The target is a helix-turn-helix type 11 domain-containing protein from a marine sediment metagenome, possibly a single domain of it: MTAPCTEYSALRVVRKVLPTGWVTTREMASRTGLSDKNVRDSLWAMVSLHEATVRSVGKTRRYYWRRT

The starting design is a 93-residue minibinder: QLSERKLEIIFILFNIAKTLAKKQKIDLDDLFELVAKITSTVFRLVEQSKASPSELSKAAEKEFDEIADKMGPKLKKQAREIFRILFDVIKSL

Predicted complex (target, then binder):
Amino acid sequence: MTAPCTEYSALRVVRKVLPTGWVTTREMASRTGLSDKNVRDSLWAMVSLHEATVRSVGKTRRYYWRRT
Amino acid sequence: QLSERKLEIIFILFNIAKTLAKKQKIDLDDLFELVAKITSTVFRLVEQSKASPSELSKAAEKEFDEIADKMGPKLKKQAREIFRILFDVIKSL
């Protein structure tokens, strides 16, 4: 396709790294070296494709992610 | 192929959601969750049944209503705008 961008390259990395155990967005950013923003966008895209599961915990609405 | 096209649609919708979240001061994760749930439902129906545009519209509307009932009135109005844009993009498939 005509428009490769950082969104696709970030998703590729996040797909490879996302574990089966629960992790936060910050933990994924640390593991991947990507910005929190790119990690978050990638994780929500994975949820859209049924590749990841998301949960929020507590009043802070901290999100936890894992490979589906 | 099909999964690349789904990703293109998803990221287009996420970019629209980012713009709307800034304008309306909405939590971006709320909008991304809405986009993710609607797209996952619609994409699944397209793969499984080759549903008509009318059937896809009904299924997408039902999913939107279930999610939006958990939102406040202000966020529901803004989510409706994103839903309309989302479905217009899907129809262009």

The site is largely helical. On the target, E7, Y8 and L11 lie beside a stretch running from R40 through W44, A45 and S48 to L49, with H50, R61 and Y63 nearby. The binder covers this surface with its first two helices. All structures and binding effects described here are computed, not measured, and may be mistaken. Each step makes one or more changes to the reference, the best design so far.

The first step is K37T, in binder helix 2. We would expect this variant to bind about as well as the reference. Neither lysine nor threonine keeps a steady contact with the target, and the change is not retained.

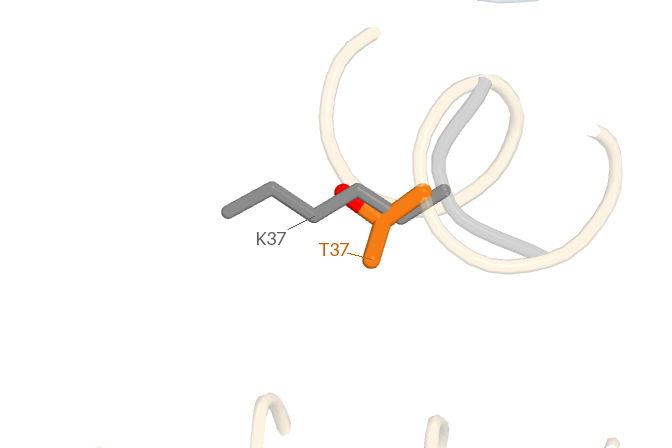
K37T, with no target residue near enough to draw; close-ups show old side chains in gray, new ones in orange and target residues in blue. Throughout, dashed lines are the polar contacts of just the one model drawn; a bond that most other predictions lack is treated as absent in the text.

Next, L28Y/E33Q/A36G is examined. Predicted binding is greatly diminished, and the binder can no longer be placed reliably. In the reference, L28 grazes target R40, E33 rests on W44, and A36 sits against W44 and S48. Glycine removes a small packing surface and tends to destabilize helices, but its effect cannot be separated from the others.

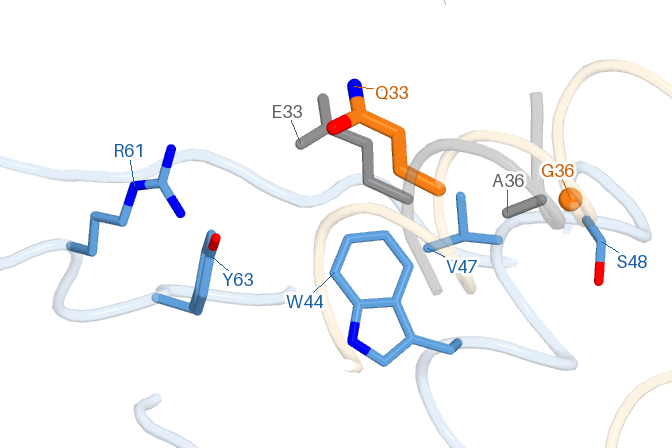
E33Q and A36G beside target W44, V47, S48, R61 and Y63.

Relative to the reference, I10L/F11K/A36Y greatly weakens the modelled association, again leaving the binder's position uncertain. Originally, I10 lies against target A45, S48 and L49, and F11 against E7 and A45. A charge replacing an aromatic ring, or a bulky tyrosine replacing alanine, could each disturb this close fit.

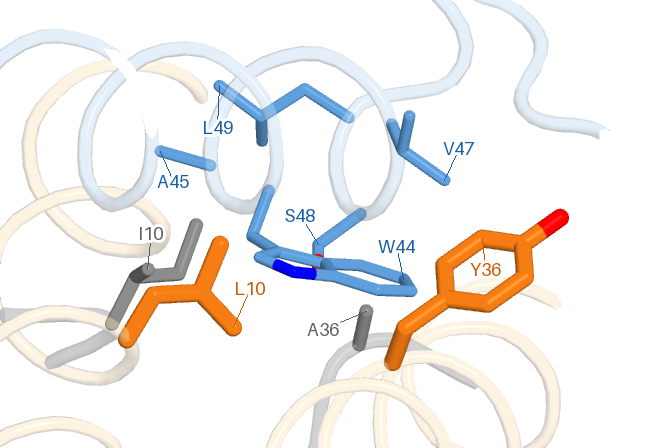
I10L and A36Y beside target W44, A45, V47, S48 and L49.

The E8M variant seems, by prediction, to bind about as strongly as the reference. Either side chain at this helix 1 position only brushes target Y8. A salt bridge appears between binder D27 and target R61 without evident benefit, and the starting design remains the reference.

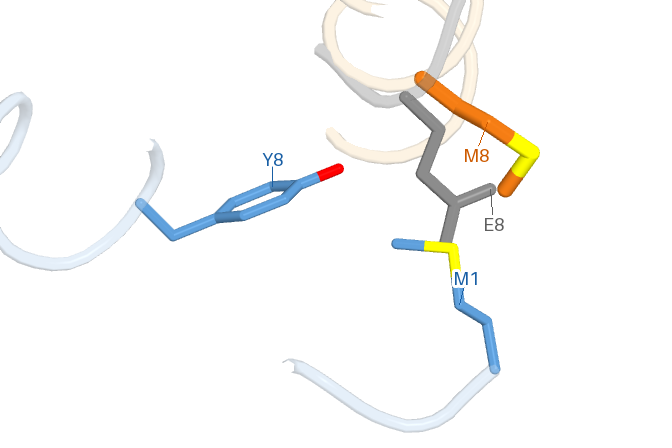
E8M beside target M1 and Y8.

For S3E/E8N/I12T, all in helix 1, we would expect stronger binding. S3 has no lasting target contact, whereas E3 forms a salt bridge with target R15, despite lying near the like-charged E51. Position 8 still skims target Y8, and position 12 stays out of contact. The salt bridge is the likeliest source of the gain, although it is not tested alone. This variant becomes the reference.

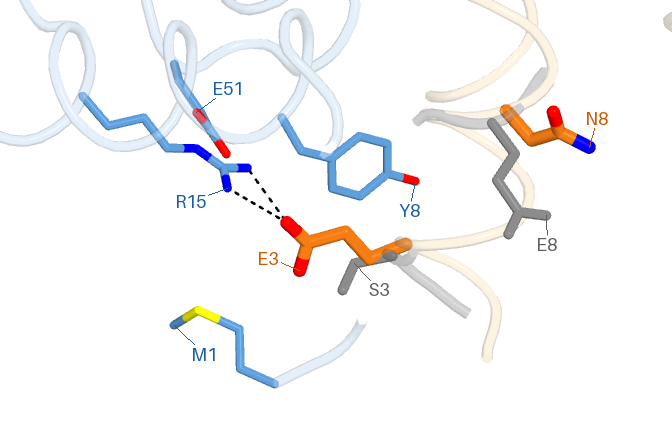
S3E and E8N with target M1, Y8, R15 and E51.

The following step examines F14Y, in helix 1. Computed binding is diminished. Tyrosine keeps phenylalanine's packing on target W44 and A45 and adds hydrogen bonds to S48 and the W44 backbone, so the contacts alone do not explain the loss. Perhaps these bonds fail to repay the cost of stripping water from the hydroxyl group.

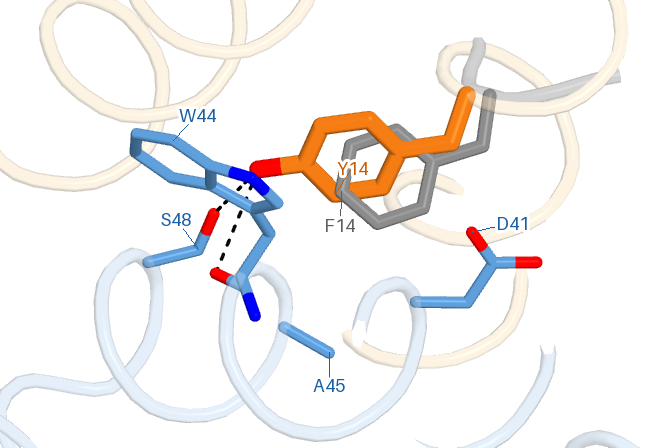
F14Y among target D41, W44, A45 and S48.

Compared with the reference, E4F/L7I/F14R weakens the predicted association. Position 4 loses its faint contact with target Y8, while I7 preserves the packing on Y8 and L11. R14 forms salt bridges with target E7 and D41 but abandons W44 and A45, and binder F11 also leaves A45. The added charge pairs may be poor compensation for the lost nonpolar packing.

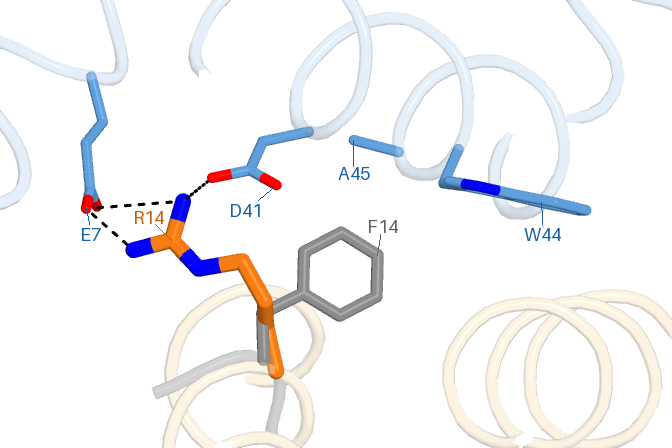
F14R with target E7, D41, W44 and A45.

In the model, the F32N variant appears to bind less strongly than the reference. F32, in helix 2, spans target D41 and W44. Asparagine reaches only W44, and binder F14 loses contact with A45. A small polar amide is probably an inadequate cover for the tryptophan ring.

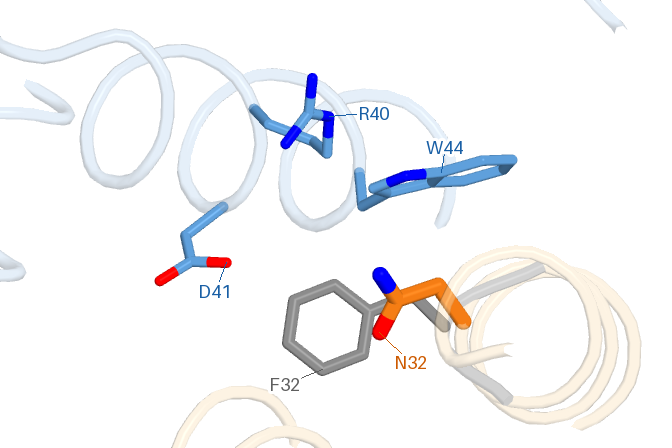
F32N beside target R40, D41 and W44.

For T39L, in helix 2, binding is expected to be stronger than the reference's. Threonine hydrogen-bonds to target S48; leucine packs against it instead, and binder A36 gains contact with the same serine. Close packing seems to be worth more here than the hydrogen bond, and leucine is also the better helix former. T39L is carried forward, joining S3E/E8N/I12T in the reference.

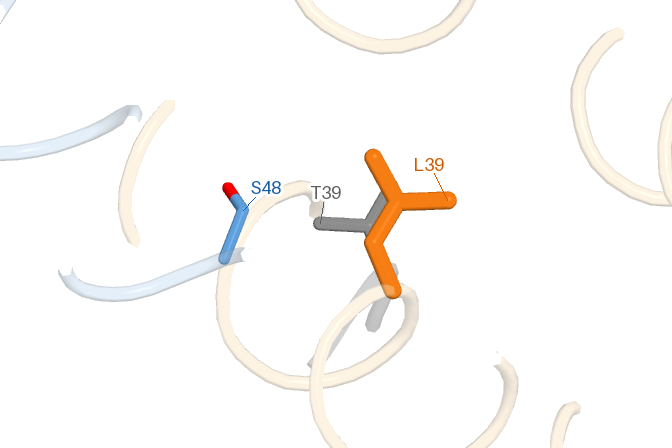
T39L beside target S48.

Now E4D/F32M/E33Q is examined. Predicted binding is essentially unaffected, so the reference stands. Position 4 remains peripheral. Q33 stays on target W44 and exchanges a salt bridge with R61 for a hydrogen bond to Y63. Binder D29 trades its bond to W44 for a salt bridge with R40, and A36 leaves S48. Like asparagine, M32 touches W44 but not D41, which suggests that nonpolar bulk matters more at this position than reaching D41.

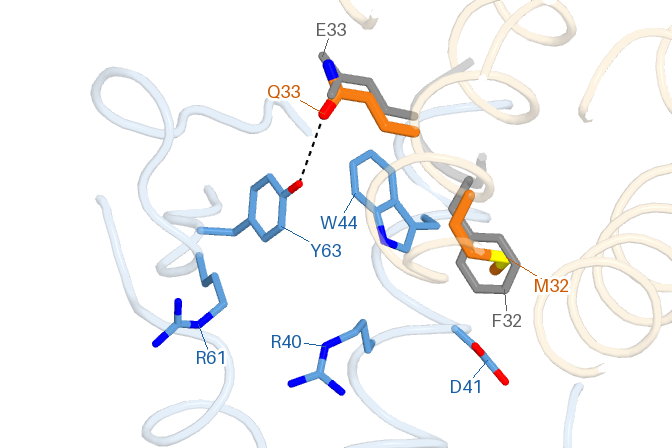
F32M and E33Q with target R40, D41, W44, R61 and Y63.

Relative to the reference, E33Q/R44L/R80E leaves the computed association about the same and is not adopted. Q33 keeps target W44 but loses the R61 salt bridge. L44 lies against target H50 as arginine did, while binder S40 shifts from hydrogen bonding to packing on that histidine. Position 80, in helix 4, makes no steady target contact.

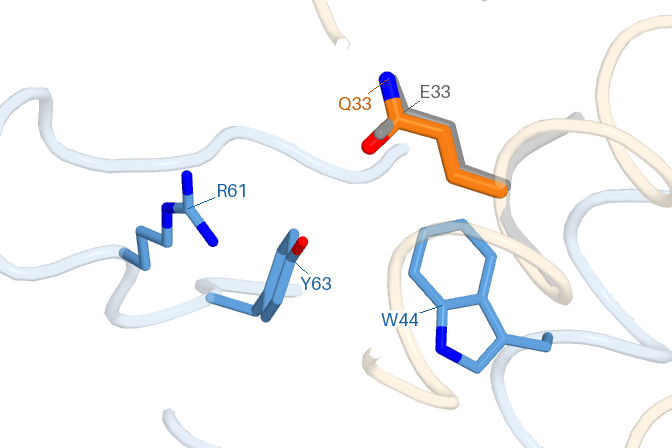
E33Q near target W44, R61 and Y63.

The N15G/E47D/R80E variant seems to match the reference in predicted binding and does not replace it. Binder N15 only grazes target E7, and glycine gives up even that. Positions 47 and 80 stay clear of the target, so the interface has little to lose.

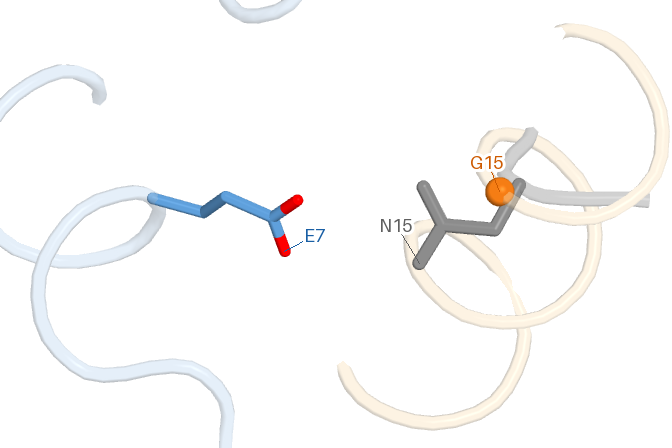
N15G near target E7.

For N8E/F32M/S40A, we would expect binding on par with the reference, which is again kept. E8 brushes target Y8, and M32 holds W44 but not D41. A40 still packs on target S48 and hydrogen-bonds to H50 through the backbone, so the serine hydroxyl appears dispensable. Binder D29 loses its bond to W44, and A36 swaps packing on S48 for a backbone hydrogen bond.

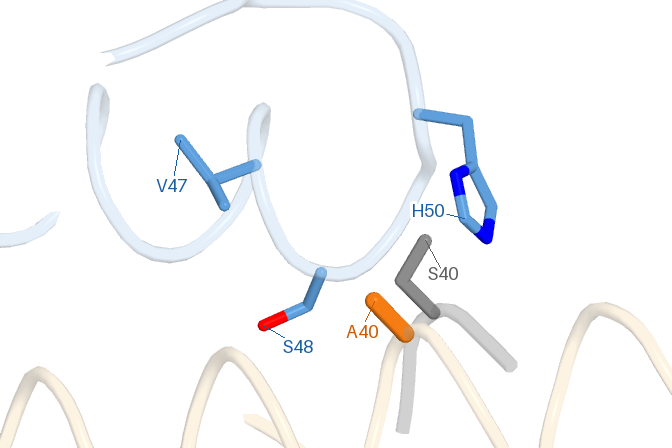
S40A with target V47, S48 and H50.

Here I10L/S40H/F43L is examined. Modelled binding is sharply diminished. L10 keeps target A45 and L49 but loses S48. H40 engages target H50 but also leaves S48, as does binder L39. Position 43 remains in marginal contact with S48 and L49. Binder L7 comes off L11, and D29 turns from W44 to R40. No single change can be blamed, but the pattern suggests that the snug fit around S48 is important.

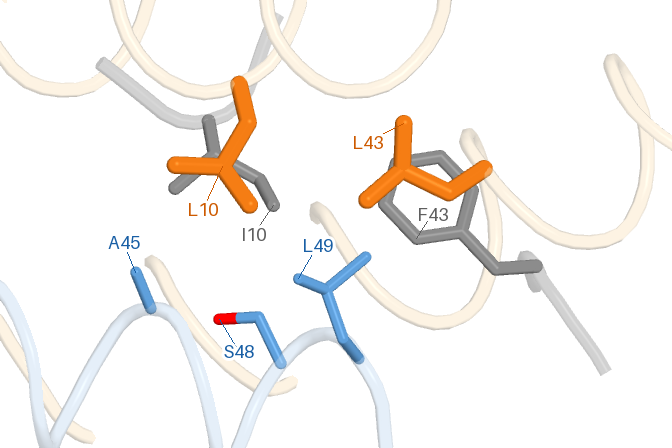
I10L and F43L beside target A45, S48 and L49.

Against the reference, E4P/F14L/L39A weakens the predicted association. P4 skims target Y8 much as glutamate did. L14 gives up packing on W44 and A45 for slight contact with D41 and A45, A39 scarcely reaches S48, and binder S40 loses its hydrogen bond to H50. The smaller side chains at 14 and 39 probably leave the interface underfilled.

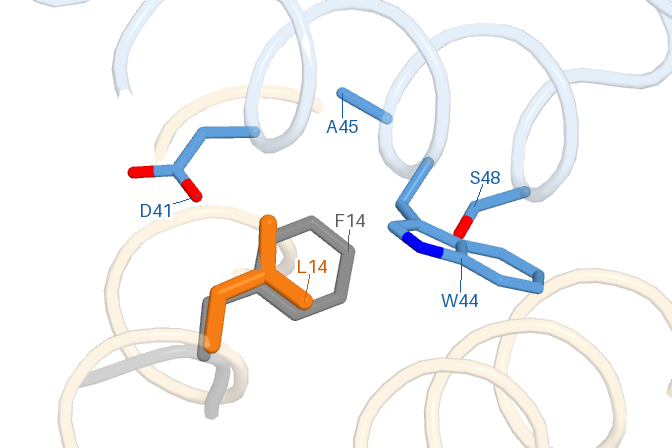
F14L with target D41, W44, A45 and S48.

The F43K variant, by computation, seems to bind far less strongly than the reference. F43, in helix 2, only lightly touches target S48 and L49; lysine lies against H50 instead. Binder K6 loses L49, S40 loses S48 and R44 loses H50, while new links from N8 to target Y8 and from D29 to R40 do not compensate. Such widespread shifts suggest that phenylalanine supports the binder's own packing or its seating on the target.

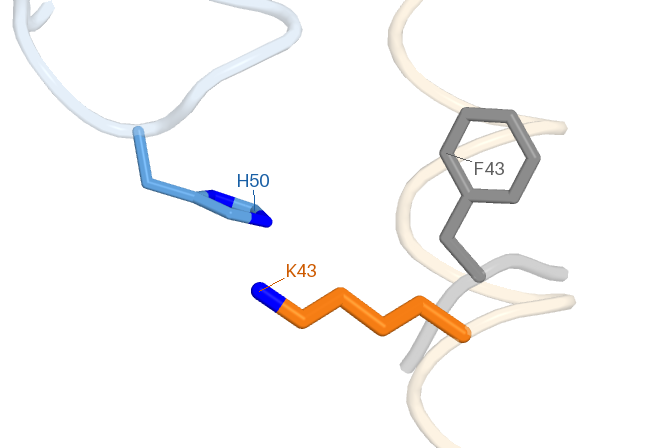
F43K near target H50, with the old binder superimposed on the new pose.

For E33Q alone, we would expect binding comparable to the reference's. Glutamine keeps the packing on target W44 and drops the salt bridge with R61, which therefore seems to contribute little. The reference is unchanged.

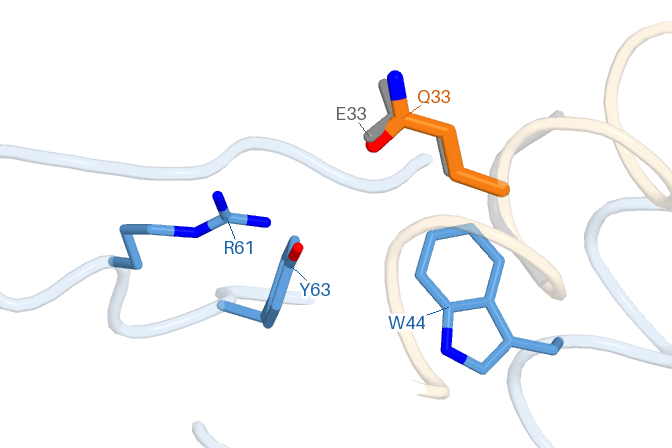
E33Q beside target W44, R61 and Y63.

The best design overall is S3E/E8N/I12T/T39L, with a confidently modelled interface and far stronger predicted binding than the starting design: QLEERKLNIIFTLFNIAKTLAKKQKIDLDDLFELVAKILSTVFRLVEQSKASPSELSKAAEKEFDEIADKMGPKLKKQAREIFRILFDVIKSL

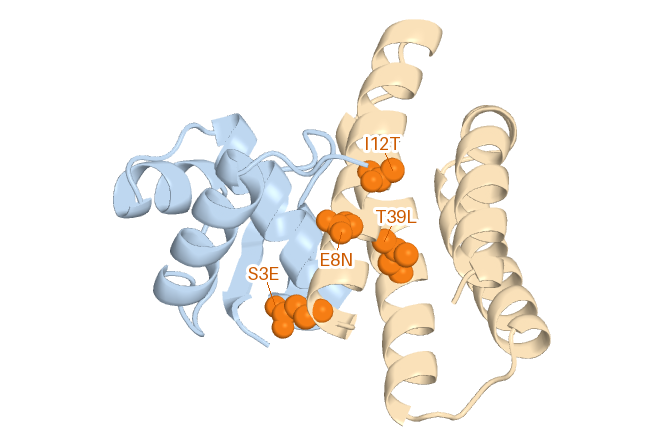
The final complex, with the target in pale blue, the binder in pale orange and side chains that differ from the start as orange spheres.

The predictions favor a closely fitted, mostly nonpolar surface over target W44, A45, S48 and L49. On the binder, this means phenylalanine at 14, a large nonpolar residue such as phenylalanine or methionine at 32, leucine at 39 and phenylalanine at 43. I10, F11 and the small A36 are best preserved, and position 40 kept small, although the evidence there comes from combined changes. L7 covers target Y8 and L11, and at the edge an acidic residue at 3 appears useful opposite R15. Binder positions 8, 33, 37, 47 and 80 tolerate the substitutions seen in otherwise neutral steps. The predictions argue against polar or charged replacements at 14, 32 and 43, even when these create new hydrogen bonds or salt bridges, and against combinations that loosen the packing around target S48.